A minibinder for TsaE, step by step

The target is the tRNA threonylcarbamoyladenosine biosynthesis protein TsaE from the Patescibacteria group.

Target sequence: MKYEVKNLEELRAVADSVLRSFIEMPQKSNATVVGLSGDLGAGKTAFTKCVASILGINEVVTSPTFVLEKGYAIPRGSLLGERFTKLIHIDAYRLESEKEMQALEWEALLLDEHNLIFIEWPEQVKGVLPKDIIMISFQYVDEGVRSVTVE

Starting binder sequence: SKEFRKAWKIFSSEDLEKMWELFLKMARKNGVKTYKQLSTKEGFKKYFEKFKKVLKENGFNLSEEQAELAHKVMVLKFLEDYVFEGLPDQ

This is the structural model for those sequences.
């Protein structure tokens, strides 16, 4: 699906559609991973903020650019709160190899089916991403306009 | 970008995170809401001077070149974090 978004409300609508698609997905034995690709300022972090807001996360969400990873508890009464317990936000931009994912205990993150993982710059760690990763691509189109492609 | 790569060679993750917190505090104090306020020639120069002051007051003794690199990195992260909504009020 390809969307042209012109503001935060339209971006949030895409995020809501993606999250609602997980309601219909069969329960997995491993984490659900969403990759966010695109240039700086294309909307990856804004999308993750929309996701967190829809999930009922009250904490301030910012990209973990310098610390690599931040986790947020997903409230049980929220959308998907019976399926997922944590939103894990990873920014792989600074990583130079898949081996550096070991510092995040990536394998353990993947084994927990209650983890919902959003990873920015997934191309930096391509070799350790699960085969069933959901890819979302962000492209600059024009001032204030972005293209969002899901899968 | 080259700026992030250079910064990671010079600064620890902990220092970069602290400088980010200070940058946002400076931005809020000065009514900075949008990337455009930071990225014009005039805005970049104005807020670089303010950021250098905040860095020094908080124990960062950086060369001019290091401070400028830190400032560029914070402006780029601001773009990434706030491209649609701008910096919200407290």
């Amino acid at each position: 699906m390809k969307y042209e978004v012109k503001n935060l409300e339209e971006l949030r609508a895409v995020a809501d559609s993606v999250l609602r698609s997980f309601i219909e997905m069969p329960q997995k034995s491993n984490a659900t991973v969403v990759g966010l690709s695109g240039d700086l300022g294309a909307g990856k972090t804004a999308f993750t903020k929309c996701v967190a807001s829809i999930l009922g996360i009250n904490e301030v969400v910012t990209s973990p650019t310098f610390v690599l990873e931040k986790g947020y508890a997903i409230p049980r009464g929220s959308l998907l709160g019976e399926r997922f317990t944590k939103l894990i936000h990873i920014d792989a931009y600074r990583l130079e190899s898949e081996k550096e994912m070991q510092a995040l205990e990536w394998e353990a993150l993947l084994l927990d089916e209650h983890n919902l993982i959003f990873i920015e710059w997934p191309e930096q760690v391509k070799g350790v991403l699960p085969k069933d990763i959901i890819m979302i691509s962000f492209q600059y189109v024009d001032e204030g306009v972005r293209s969002v492609t899901v899968e | 970008s080259k700026e992030f790569r250079k910064a990671w060679k010079i600064f620890s993750s902990e220092d970069l995170e602290k400088m980010w917190e200070l940058f946002l505090k400076m931005a809020r104090k000065n009514g900075v809401k949008t990337y455009k306020q930071l990225s014009t020639k005039e805005g970049f120069k104005k807020y670089f001077e303010k950021f250098k002051k905040v860095l020094k007051e908080n124990g960062f003794n950086l060369s001019e070149e290091q401070a400028e690199l830190a400032h560029k990195v914070m402006v780029l992260k601001f773009l990434e974090d706030y491209v649609f909504e701008g910096l919200p009020d407290q």

Every structure and effect described here rests on a computer prediction of the interface, not on measurement.

1. The first mutation is F4N, in the binder's first helix, where F4 rests against the target's T65, F66 and Y93. The result is expected to be a weaker binder, so F4 stays. Asparagine keeps only the Y93 contact, and salt bridges vanish between binder R5 and target E96 and between binder E80 and target K44. A small polar side chain probably cannot cover this aromatic patch as a phenyl ring does.

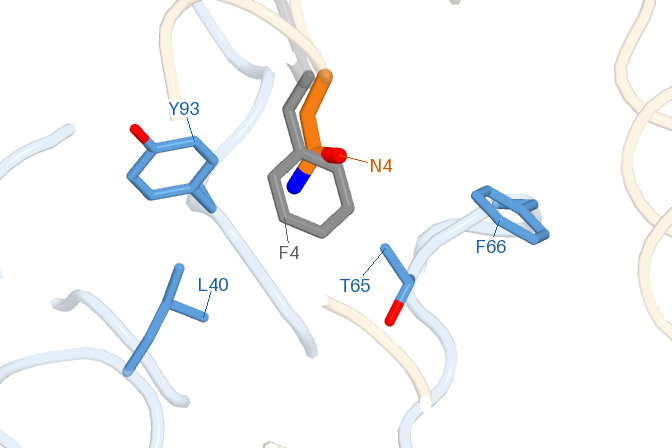
F4N beside target L40, T65, F66 and Y93, with the old side chain in gray, the new one in orange and target residues in blue. Each close-up shows one of several predicted models, with close polar atoms joined by dashes; some don't hold up in repeat predictions, and the text doesn't count them.

2. L76P changes a leucine in binder helix 5 that lies against target L40. Predicted binding is about the same, and the starting design is retained. Proline only grazes L40, and binder E85 loses its salt bridge to target K49. Proline also tends to strain helices, and the contacts do not explain why it is tolerated.

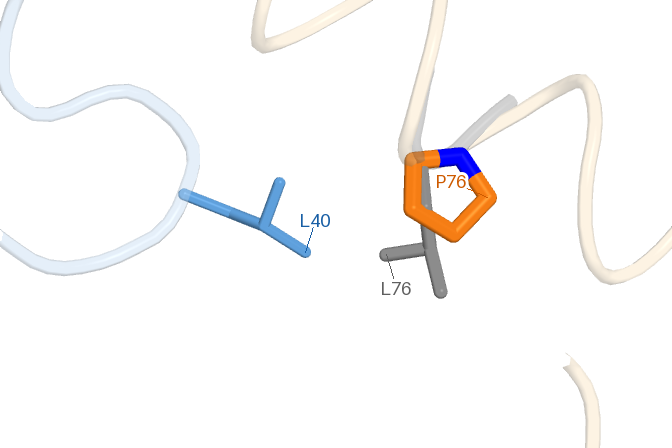
L76P next to target L40.

3. Further along helix 5, Y82R replaces a tyrosine that just brushes target K49 and T62. This design is expected to be a much weaker binder and is dropped. The arginine puts a positive charge near K49, so repulsion is a plausible cause. Neighboring contacts shift too, with binder F84 leaving target A46 and meeting target V5.

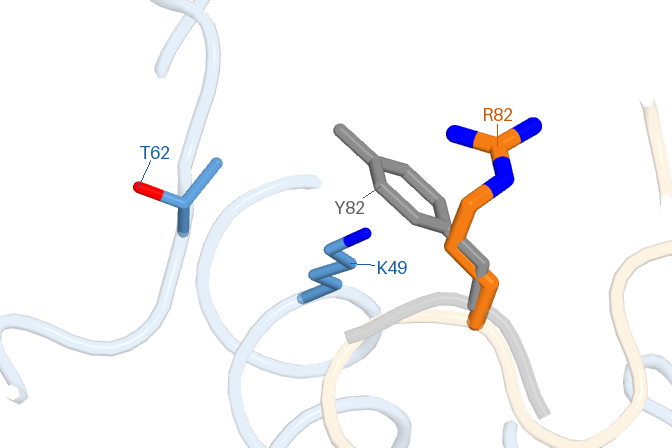
Y82R with target K49 and T62.

4. This step combines S1F at the binder's N terminus, S13V in helix 2 and E80T in helix 5. S1 makes a backbone hydrogen bond to target Y93, and S13 bonds to target R94 and the F66 backbone. E80 touches target L40, hydrogen bonds to G41 and T45, and forms a salt bridge with K44. The prediction is a weaker binder, and none of the three is kept. F1 and V13 gain nonpolar contact with target L40 and F66 respectively, but the S13 hydrogen bonds are gone and T80 hardly reaches the target. The polar losses probably outweigh the gains, though no single mutation can be blamed.

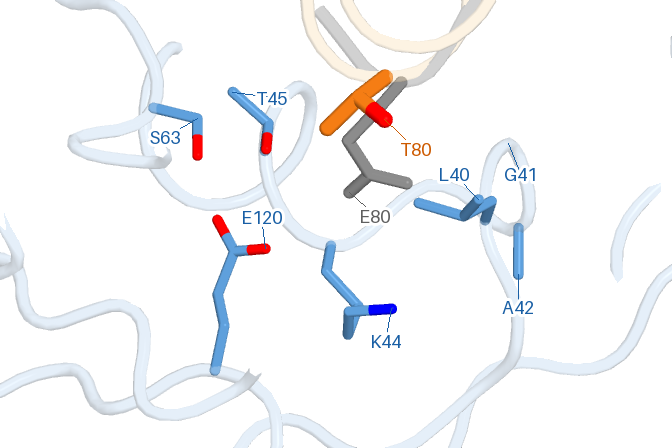
E80T among target L40, G41, A42, K44, T45, S63 and E120.

5. Next come S1M, K29E and L79K. Binder S1 has its backbone bond to target Y93, K29 in helix 2 has no lasting target contact, and L79 in helix 5 sits against target L40 and G41. Together they are expected to give a stronger binder, which becomes the best design so far. M1 trades the hydrogen bond for contact with L40, E29 still has no steady partner, and K79 only skims L40 and G41. Binder F84 also picks up target G43. Methionine against leucine is a reasonable hydrophobic match, but the credit belongs to the set.

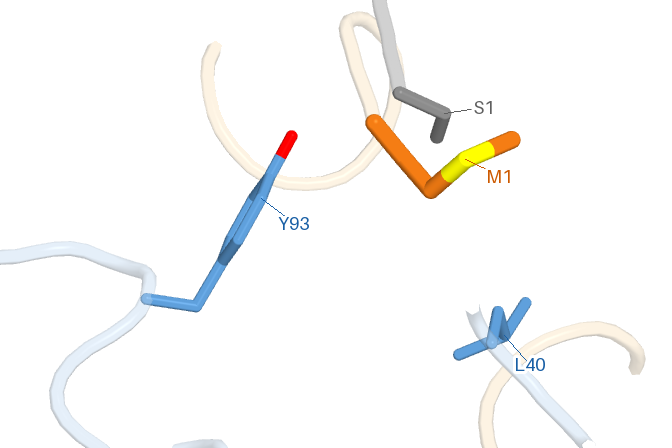
S1M near target L40 and Y93.

6. L76F, E80D and D81A all fall in binder helix 5. L76 touches target L40, E80 holds the target stretch from L40 to T45, and D81 contacts target T62 and hydrogen bonds with K49 and S63. A much weaker binder is expected, so the set is discarded. F76 still meets L40, and D80 keeps the K44 salt bridge while bonding to the backbone of G41, A42, G43 and T45. A81 gives up its old partners for T45. Losing the D81 bonds, or shifting the helix to accommodate a shorter acid at 80, may be the cost, but this step cannot separate them.

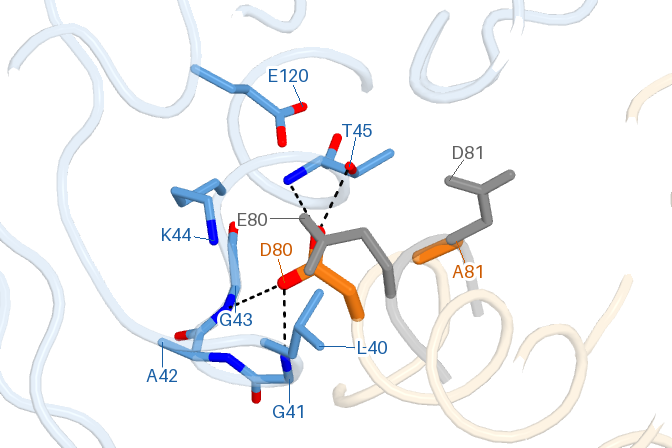
E80D and D81A with target L40, G41, A42, G43, K44, T45 and E120.

7. K77N alters a helix 5 lysine that lies along target T65 and F66 and hydrogen bonds to T65 and the S63 backbone. The variant is expected to be a weaker binder than the best design so far and is set aside. Asparagine retains the T65 hydrogen bond and the F66 contact but loses the bond to S63. It is probably too short to span the same surface.

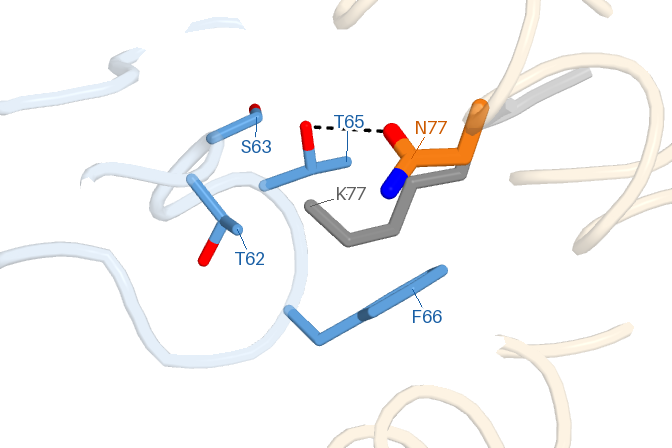
K77N beside target T62, S63, T65 and F66.

8. K77R replaces the same lysine, with its links to target S63, T65 and F66. Again the expectation is a weaker binder, and K77 remains. Arginine reaches the S63 backbone and touches F66, but loses T65 and brings its charge near target K70. Taken with step 7, this suggests that the site suits lysine's combination of length and a compact tip.

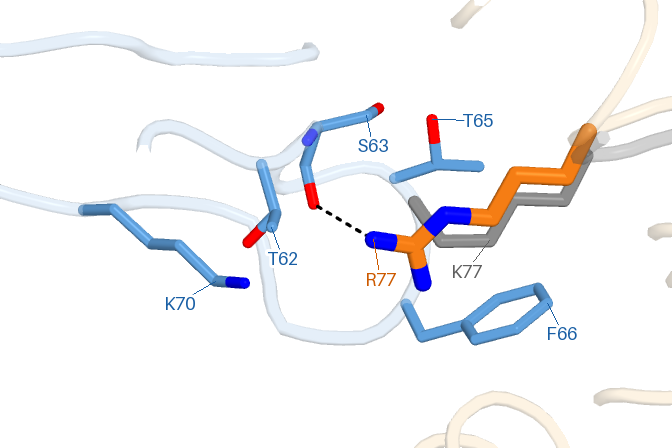
K77R with target T62, S63, T65, F66 and K70.

9. R5E in binder helix 1 arrives with S13R and L16I in helix 2. R5 forms a salt bridge with target E96, S13 bonds to target F66 and R94, and L16 leans on F66. This combination is expected to be a far weaker binder and is not kept. The prediction cannot place it reliably on the target, so there are no new contacts to read. An acid facing E96 and an arginine facing R94 could both be repelled, although any of the three mutations might contribute.

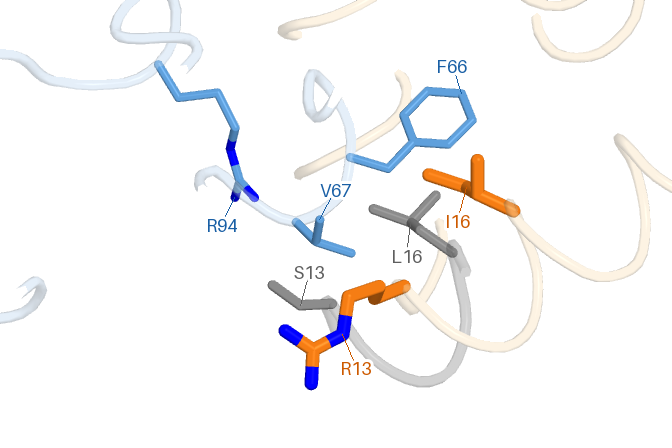
S13R and L16I with target F66, V67 and R94.

10. This step joins L16M with L76E and E80D. Binder L16 and L76 touch target F66 and L40 respectively, while E80 bonds to target G41, K44 and T45. The outcome is a much weaker predicted binder, so the best design so far stands. M16 and E76 keep their partners, but D80 loses the K44 salt bridge and the T45 hydrogen bonds while staying near the negative charge of target E120. That loss may matter, as may placing an acid against hydrophobic L40.

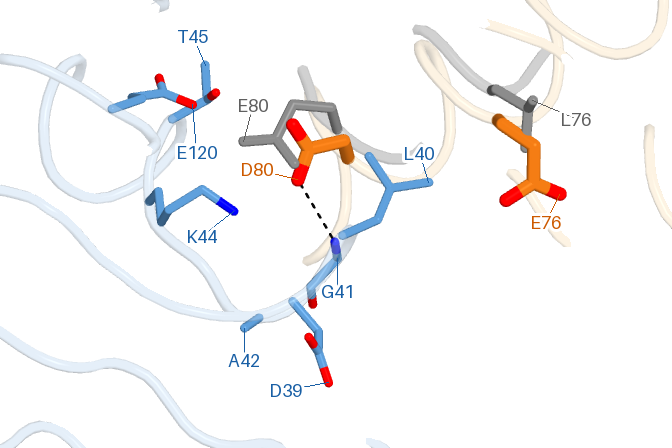
E80D and L76E among target D39, L40, G41, A42, K44, T45 and E120.

11. E17V swaps out a helix 2 glutamate that contacts target F66 and V67. The binder is expected to be about as strong as before, and the mutation is not adopted. Valine makes only glancing contact with both residues, which suggests that close contact from this position adds little.

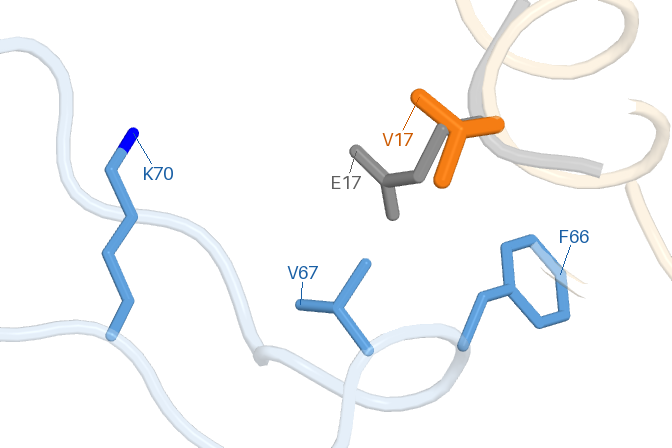
E17V near target F66, V67 and K70.

12. Also in helix 2, W20Y replaces a tryptophan in marginal contact with target F66. This is expected to make a stronger binder, and Y20 joins the best design so far. Tyrosine has similarly little contact with F66. Elsewhere, binder K79 and E85 settle against target L40 and K49 respectively, while binder L76 loses L40 and K77 loses its hydrogen bond to target T65. The smaller ring may let the binder seat differently, but the contacts offer no clear explanation.

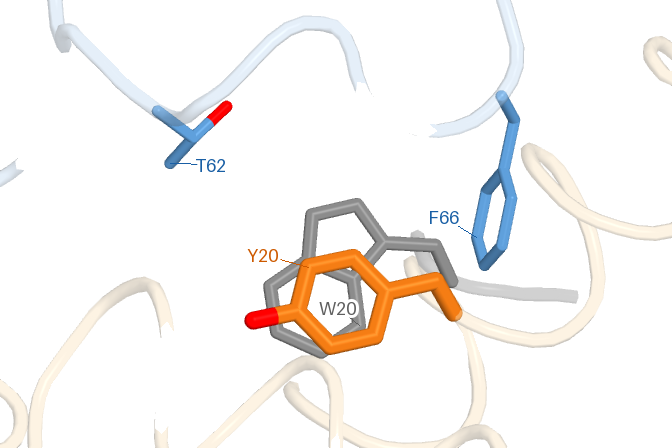
W20Y with target T62 and F66.

13. V83G removes a side chain that rests on target G41, in the binder loop after helix 5. A stronger binder is predicted, and G83 is carried forward. Glycine itself only brushes target R146. However, binder L76 regains target L40, E80 gains a hydrogen bond to the target's T45 backbone, and F84 reaches target G144. Glycine's backbone freedom may help these neighbors fit.

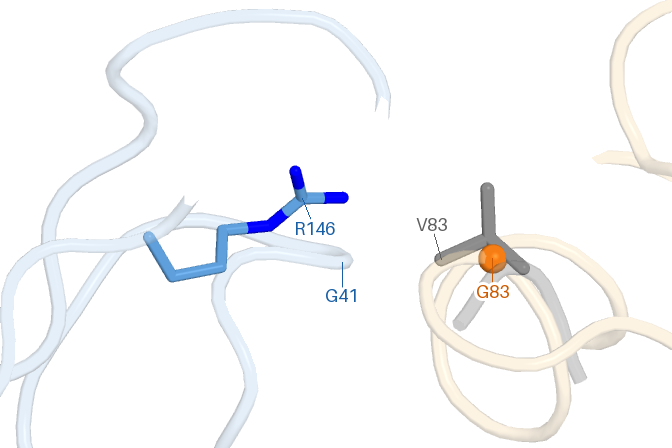
V83G beside target G41 and R146.

14. L76I changes the branching of the helix 5 leucine that touches target L40. The design is expected to be a weaker binder, so leucine stays. Isoleucine still meets L40, but binder E80 loses its bonds to target G41 and K44 and approaches the like charge of target D91. Binder M1 also loses target W121. Since proline was tolerated here in the starting design, the likely problem is disturbance of these other contacts more than a strict need for leucine.

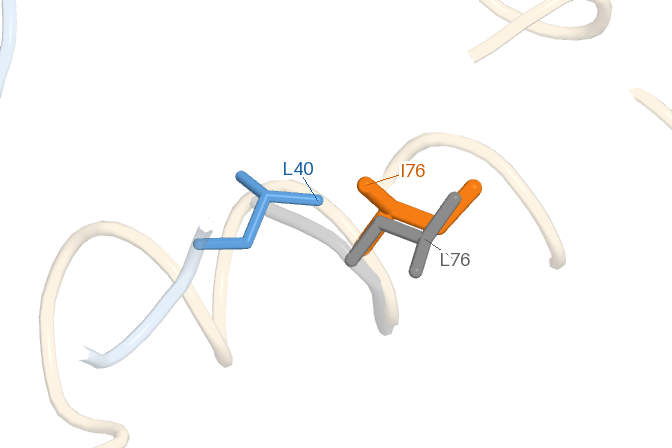
L76I next to target L40.

15. L16I, this time alone, alters the helix 2 leucine that leans on target F66. The expected result is a much weaker binder, and it is rejected. I16 still touches F66, but binder E17 and M74 lose that ring, binder W8 gains it, and S13 loses its hydrogen bond to target R94. Branching close to the backbone appears to rearrange the pocket around F66, which may also have contributed in step 9.

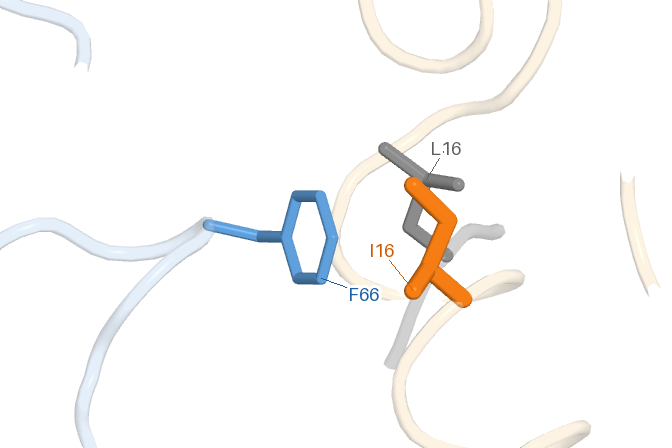
L16I against target F66.

The overall best design comes from step 13 and carries S1M, W20Y, K29E, L79K and V83G. It is expected to be a much stronger binder than the start, and its interface is predicted with confidence.

Final binder sequence: MKEFRKAWKIFSSEDLEKMYELFLKMARENGVKTYKQLSTKEGFKKYFEKFKKVLKENGFNLSEEQAELAHKVMVLKFKEDYGFEGLPDQ

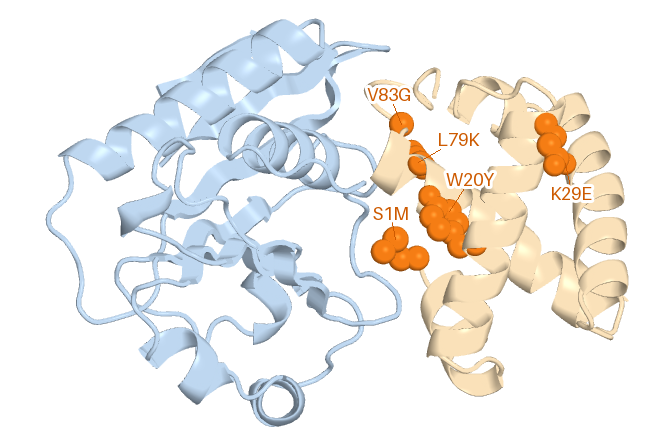
The final complex, with the target in pale blue, the binder in pale orange and side chains that differ from the start as orange spheres.

The predictions favor a binder that surrounds target F66 with well-fitted nonpolar side chains, here F4, L16, V73 and M74. An aromatic ring at 4 beats asparagine, and leucine at 16 far outdoes isoleucine. Binder M1, F4, L76 and K79 cover target L40, W8 lies against target Y93 and R94, and F84 occupies a patch that includes target L8, L11 and A46. At the margins of the interface, tyrosine is favored over tryptophan at binder position 20, and glycine over valine at 83.

For polar contacts, the predictions favor lysine at binder position 77, reaching the target's S63 backbone. They also support keeping glutamate at 80 for target G41, K44 and T45, aspartate at 81 for target S63, serine at 13 for target R94 and arginine at 5 for target E96, although those four were changed only in combinations. The changes to avoid are arginine at 82 beside target K49, probably a shorter side chain at 80, and isoleucine at 16 or 76, which keeps the local contact while unsettling others.